Student: The target is a PE domain-containing protein from Streptomyces: MANEYAVTQDALTRFSKTAQERADRLREIRAALGAHSPRADAFGKLPEAEQTSQDYLERVDATLENLGFAADQQEQIGEFIEMTARSYQETEEHTGDQIRTIAAQSRGTI

The starting minibinder is: RLTRKEKLKKAIKKFKKELVKKLKDAILDEMTDEVSEFSSEPGGDAATLASALLGNVQLIEKAVAVFAD

The two are predicted to dock like this:
Amino acid sequence: MANEYAVTQDALTRFSKTAQERADRLREIRAALGAHSPRADAFGKLPEAEQTSQDYLERVDATLENLGFAADQQEQIGEFIEMTARSYQETEEHTGDQIRTIAAQSRGTI
Amino acid sequence: RLTRKEKLKKAIKKFKKELVKKLKDAILDEMTDEVSEFSSEPGGDAATLASALLGNVQLIEKAVAVFAD
């Protein structure tokens, strides 16, 4: 069994789930930015917004790109954690099977 | 009372502030707590996870900084 001072399988599973949920939240924030940006609604409606909206649109585009990268990376982190948790499980199962096999051979005299 | 242009500018400022707050309060604060949790644990896997999460924090902070400027 893993101890409290090492990354445990249970902690890895919780963190992987949180990371995947956070990737979804990042994508929701990205979608809200794209949907409620003055670029989507206001730029085509108000001609005097040209200079302000040009700078704002560049910031929105950069932020959308960065949020997309962040969401993708967060999802990859969650997948890495899940793979790590599975690797720990497989190692423990292999060692456990070897011990049980030895114990079964001994128990066969009992 | 406000013109259509003034209402638009006010809405843009409010939306920007709300977006930055969501990124900071709902995302970055959670991730910073997680980095701290994993950084306090011994082990190579904890350090790897903390480093990966820090890289993601920096990417999100870059998105926030674009709006803060």
């Amino acid at each position: 069994m893993a101890n409290e001072y090492a990354v445990t399988q249970d902690a890895l599973t919780r963190f992987s789930k949180t990371a995947q949920e956070r990737a979804d939240r990042l994508r929701e924030i990205r979608a809200a930015l794209g949907a409620h940006s003055p670029r989507a609604d206001a730029f085509g409606k108000l001609p005097e917004a040209e200079q302000t909206s040009q700078d704002y649109l560049e910031r929105v585009d950069a932020t959308l790109e960065n949020l997309g990268f962040a969401a993708d990376q967060q999802e990859q982190i969650g997948e890495f954690i899940e793979m790590t948790a599975r690797s720990y499980q497989e190692t423990e199962e292999h060692t456990g099977d070897q011990i049980r096999t030895i114990a079964a051979q001994s128990r066969g005299t009992i | 009372r406000l013109t259509r242009k003034e209402k638009l500018k006010k809405a843009i400022k409010k939306f920007k502030k709300e977006l930055v707050k969501k990124l900071k309060d709902a995302i970055l604060d959670e991730m910073t707590d997680e980095v701290s949790e994993f950084s306090s644990e011994p082990g190579g896997d904890a350090a790897t996870l903390a480093s990966a999460l820090l890289g993601n924090v920096q990417l999100i902070e870059k998105a926030v900084a674009v709006f803060a400027d």

Tutor: All structures and binding outcomes here come from computation, not measurement.

Student: What does F15E+E30W+A52L do to the binder?

Tutor: Binder F15 rests on target L33 and H36, E30 forms salt bridges with target R22 and R25, and A52 touches target I77. The variant is predicted to bind far worse, with no reliable pose. Losing both a hydrophobic contact and charge pairing could explain it.

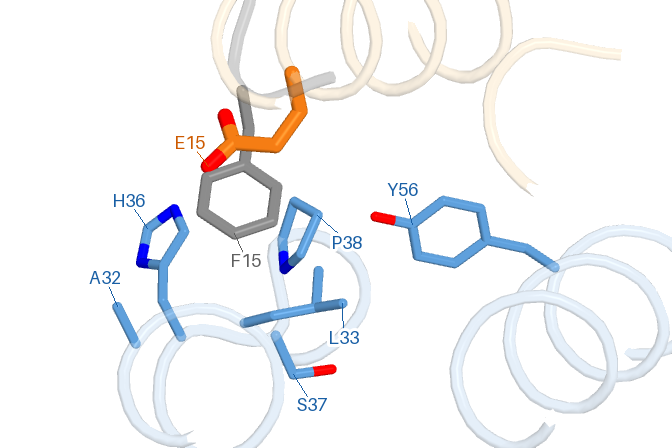
F15E near target L33 and H36, with the old side chain gray, the new one orange and target residues blue. Throughout, dashed lines are the polar contacts of just the one model drawn; the text goes by what most predictions agree on, which may be fewer bonds.

Student: And E30D alone?

Tutor: This keeps the charge facing target R22 and R25, yet is predicted to be deleterious. The pose becomes uncertain; aspartate may be too short to bridge both arginines.

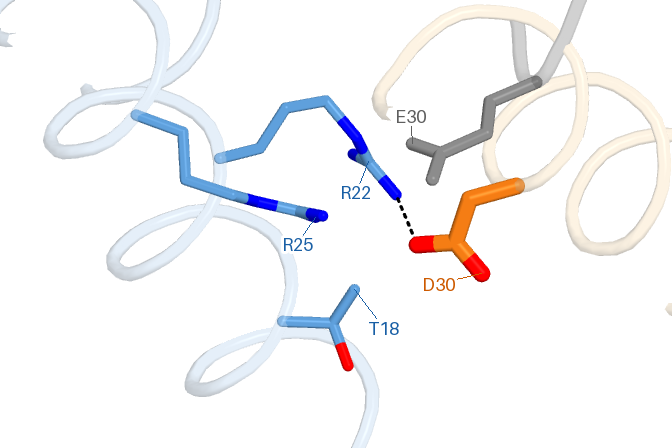
E30D with target T18, R22 and R25.

Student: What about V66P, near the end of the second helix?

Tutor: V66 touches target R59 and A62, and its backbone hydrogen-bonds to R59. The swap is predicted to be beneficial and joins the incumbent. Proline keeps both R59 interactions, while binder F15 gains target V60 and binder L19 gains target T63. Its rigid ring may help seat the helix end.

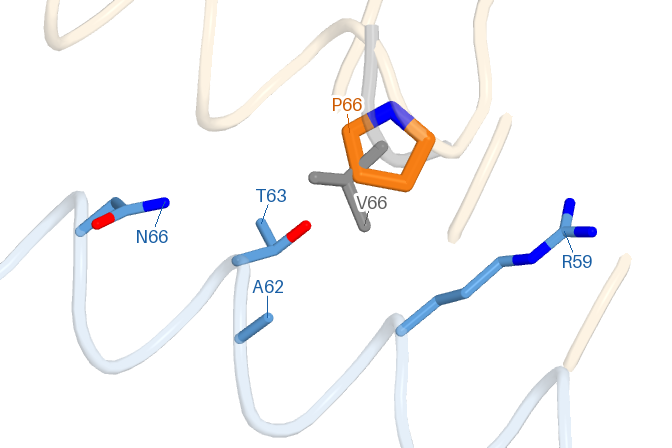
V66P with target R59, A62 and T63.

Student: How does L59F fare?

Tutor: L59 lies against target F69 and A70. Predicted binding is much worse, and no placement is dependable. The ring is probably too bulky here.

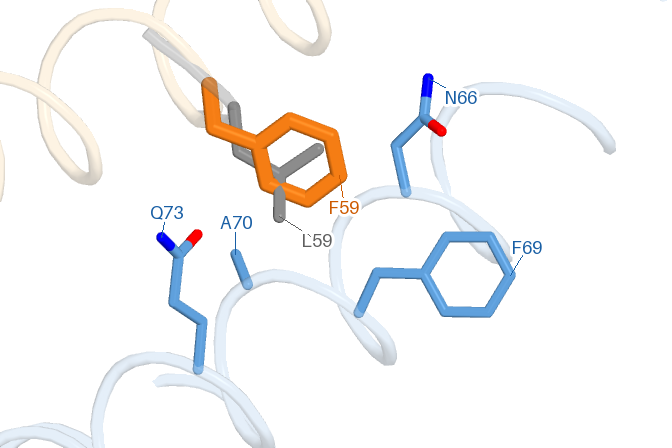
L59F with target F69 and A70.

Student: What about A11V+K22F+E34Q+F38Y?

Tutor: A11 grazes target P38, and K22 meets target I29. E34 pairs with target R22 and touches target F15, while F38 contacts target L12 and F15. The set is predicted to be strongly deleterious, leaving the pose unresolved. Neutralizing E34 may contribute, but no swap is isolated.

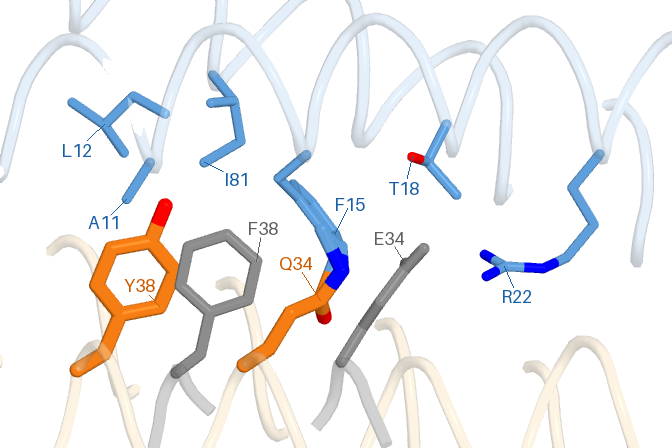
F38Y and E34Q with target L12, F15 and R22.

Student: And K16E+N56E+L59N?

Tutor: K16 has no stable partner, N56 hydrogen-bonds to target Q73 and the A70 backbone, and L59 covers target F69 and A70. This variant is predicted to bind far worse, without a trustworthy pose. Glutamate cannot donate asparagine's hydrogen bonds, and a polar residue at 59 probably suits that hydrophobic patch poorly.

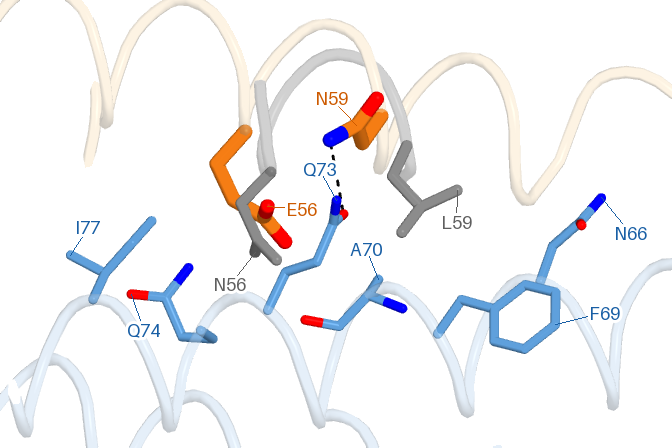
N56E and L59N with target F69, A70 and Q73.

Student: What does I27L do?

Tutor: I27 nestles among target R22, R25, L26 and I29. The swap is predicted to be deleterious. Leucine retains only R22 and L26, and binder L53 loses target I77, so the different branching may disturb the wider fit.

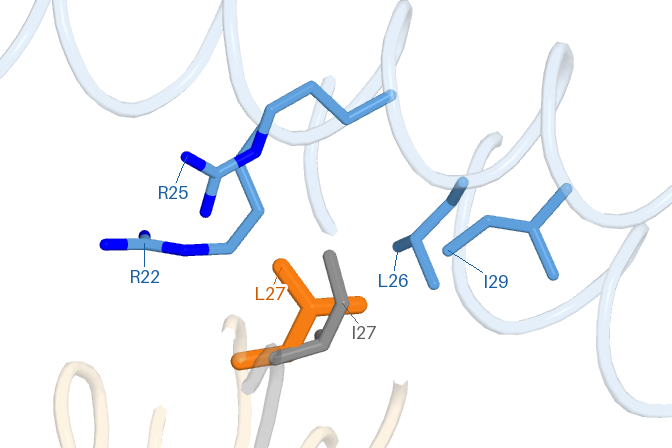
I27L with target R22, R25, L26 and I29.

Student: How about I27Y+E30L+M31F+L59Q?

Tutor: I27, E30 and M31 all meet target R22, and L59 sits on target F69 and A70. The variant is predicted to bind much worse, with no credible arrangement. Plausibly, two new rings crowd R22 just as it loses an acidic partner.

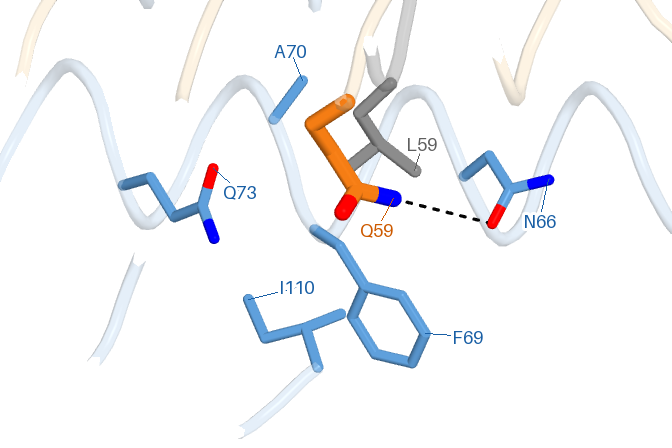
L59Q with target N66, F69 and A70.

Student: And L8Q+E30D+A52L?

Tutor: L8 touches target P38 and L46, E30 pairs with target R22 and R25, and A52 meets target I77. These swaps are predicted to be strongly deleterious, and the pose is uncertain. E30D already hurts alone; the others may add to that.

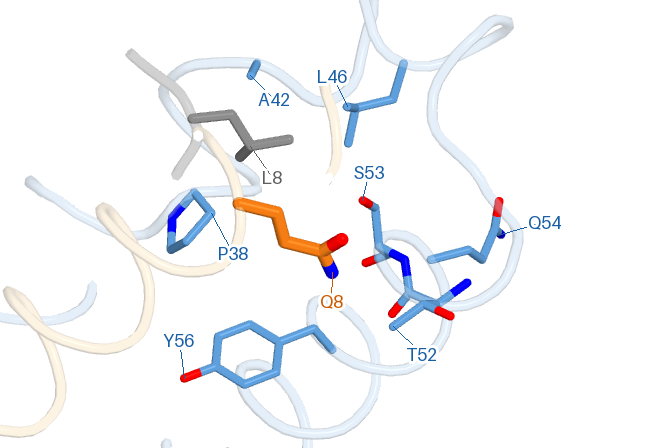
L8Q, overlaid on the incumbent's pose, near target P38 and L46.

Student: What happens with L49S?

Tutor: L49 leans on target F80 and I81. Serine is predicted to bind far worse, with no settled pose. It is probably too small and polar to cover those hydrophobic side chains.

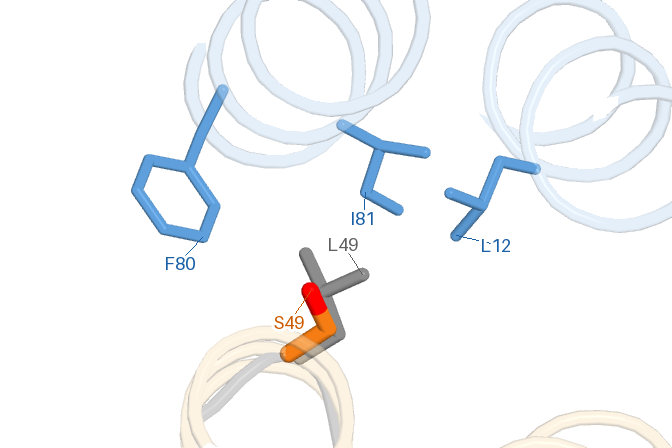
L49S with target F80 and I81.

Student: What about R4S+L8E+I27V+A52K?

Tutor: R4 brushes target K45, L8 touches target P38 and L46, I27 sits by target R22, R25, L26 and I29, and A52 meets target I77. The variant is predicted to bind far better and becomes the incumbent. S4 hydrogen-bonds to target T52. E8 lies against target F43 and T52 and forms a salt bridge with R59, despite nearby acidic D55. K52 spans target I77 and F80, while V27 keeps R22 and L26. Binder K7 and A11 also gain target F43. The first helix's beginning seems better anchored, though no single swap can take the credit.

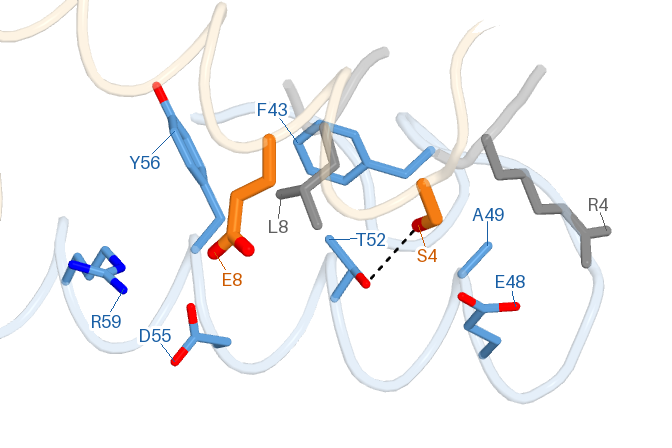
L8E and R4S, with the old binder overlaid on the new pose, near target F43, T52 and R59.

Student: And E37W+A63L+P66N?

Tutor: E37 skims target F15. A63 fits against target N66 and L67, with a backbone hydrogen bond to T63, and P66 touches target R59 and A62. Predicted binding is much worse, with no reliable placement. Leucine may not fit where alanine approaches so closely.

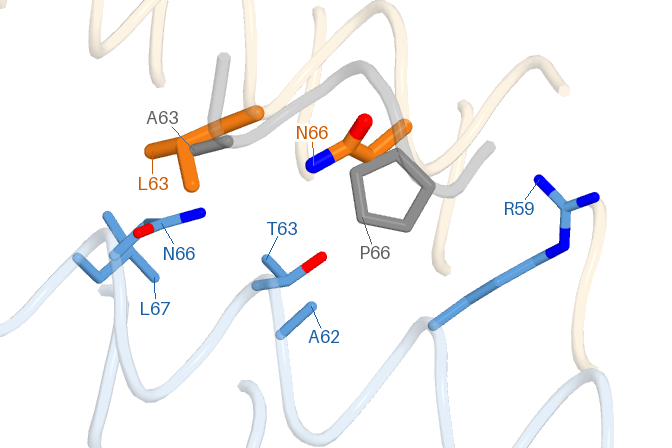
A63L and P66N with target R59, T63 and L67.

Student: How does A26K+V27M+F38Y+L49F do?

Tutor: A26 contacts target R25, V27 target R22 and L26, F38 target F15, and L49 target I81. The combination is predicted to be strongly deleterious, and its pose is unclear. Every side chain grows, suggesting crowding, and the lysine may repel R25.

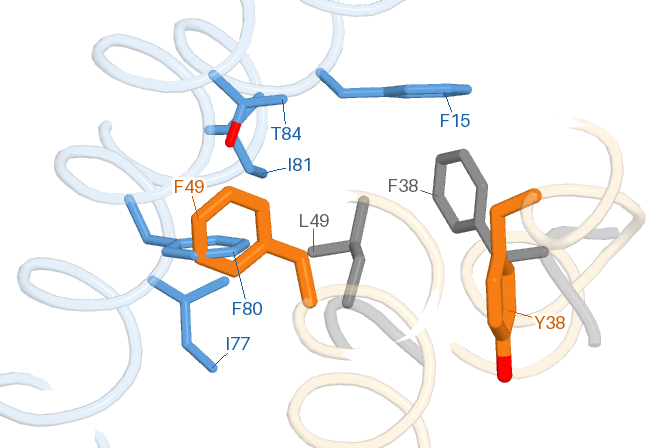
L49F and F38Y, overlaid on the incumbent's pose, near target F15, F80 and I81.

Student: What about E8L+F15M+E34L?

Tutor: E8 and E34 pair with target R59 and R22 respectively, and binder F15 rests on target L33. The variant is predicted to be neutral, so the incumbent stays. Both salt bridges go, but L8 touches target F43, T52 and Y56, M15 keeps target L33, and L34 keeps target F15. Hydrophobic packing may offset the lost charge pairs.

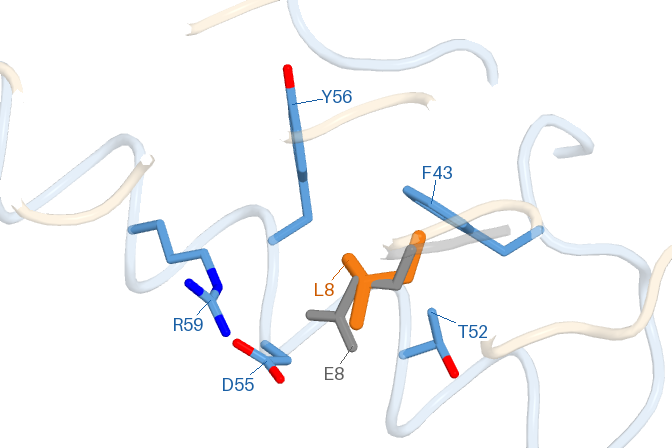
E8L with target F43, T52, Y56 and R59.

Student: And I60V+K62M+F67W?

Tutor: I60 touches target L26, K62 target N66, and F67 target Y56, R59 and V60. This variant is predicted to bind far worse. W67 keeps those partners and adds a hydrogen bond to target T63, but V60 and M62 on the binder barely reach the target. Looser packing may outweigh the new bond.

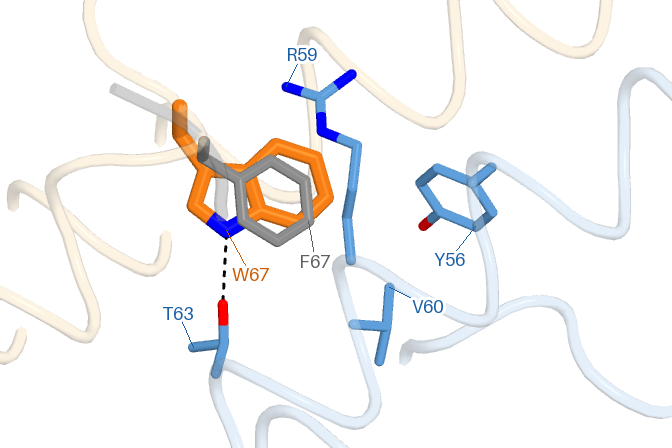
F67W with target Y56, R59, V60 and T63.

Student: What does S4R+E8L+A26V+P66F do?

Tutor: S4 hydrogen-bonds to target T52, E8 pairs with target R59, A26 touches target R25, and P66 meets target R59 and A62. The set is predicted to be strongly deleterious. R4 finds no lasting partner, L8 touches only target Y56, and binder K7 and A11 lose target F43. V26 still meets R25, while F66 keeps only the backbone bond to R59. Since E8L also appears in a neutral variant, the other swaps probably matter.

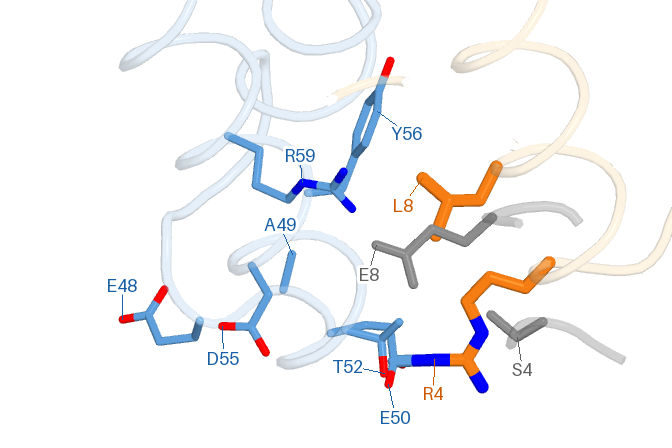
E8L and S4R with target T52, Y56 and R59.

Student: How about I12L+K14E+F15L?

Tutor: I12 lies on target Y56 and R59, K14 has no regular partner, and binder F15 touches target L33. The variant is predicted to bind better and becomes the incumbent. Both leucines keep those partners, and E14 stays free. S4 and E8 gain hydrogen bonds to the backbone of target F43 and Y56 respectively, though some packing is lost elsewhere. The helix may settle better, but the contacts don't single out a cause.

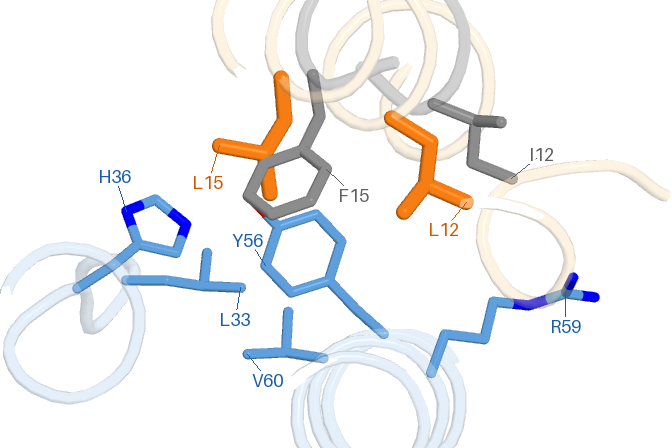
F15L and I12L with target L33, Y56 and R59.

Student: And F38N+L53N+N56H?

Tutor: F38 touches target F15, L53 touches target I77, and N56 hydrogen-bonds to target A70 and Q73. Predicted binding is far worse, with no dependable pose. Two hydrophobic contacts turn polar, and histidine may not reproduce asparagine's bonding geometry.

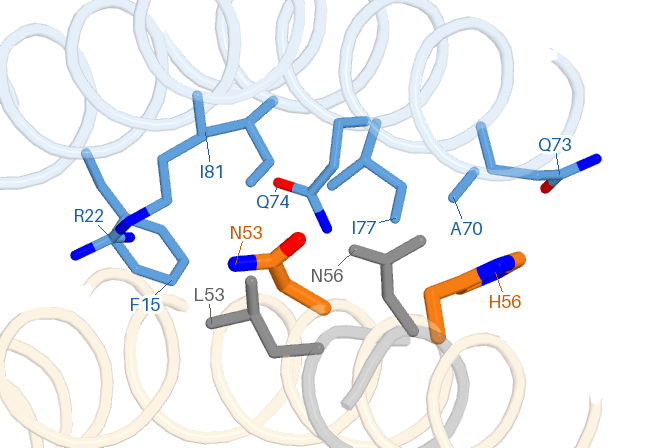
N56H and L53N with target A70, Q73 and I77.

Student: Which design is best overall?

Tutor: The one carrying R4S+L8E+I12L+K14E+F15L+I27V+A52K+V66P, predicted to bind far better than the start: RLTSKEKEKKALKELKKELVKKLKDAVLDEMTDEVSEFSSEPGGDAATLASKLLGNVQLIEKAVAPFAD

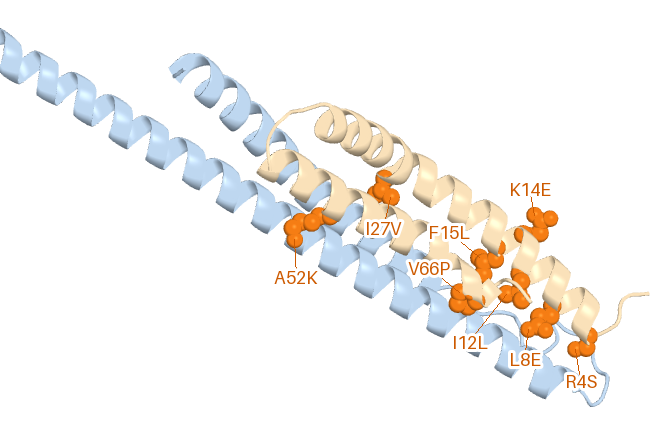
The final complex, with the target pale blue, the binder pale orange and the changed side chains as orange spheres.

Student: So what does this target want from a binder?

Tutor: The predictions favor two helices laying well-fitted hydrophobic side chains along it. Single swaps give the clearest support: leucine at binder 49 against target F80 and I81, leucine at 59 against target F69 and A70, glutamate at 30 reaching target R22 and R25, and proline at 66 beside target R59.

Combined swaps suggest, less firmly, a small polar residue at binder 4, leucines at 12 and 15, valine or isoleucine at 27, lysine at 52, hydrogen-bonding asparagine at 56, alanine at 63, and hydrophobic residues at 38, 53, 60 and 67. The salt bridges from binder 8 and 34 appear replaceable by packing in at least one combination.

The predictions disfavor aspartate at 30, leucine at 27, serine at 49 and phenylalanine at 59, and caution against adding bulk where the helices already fit closely.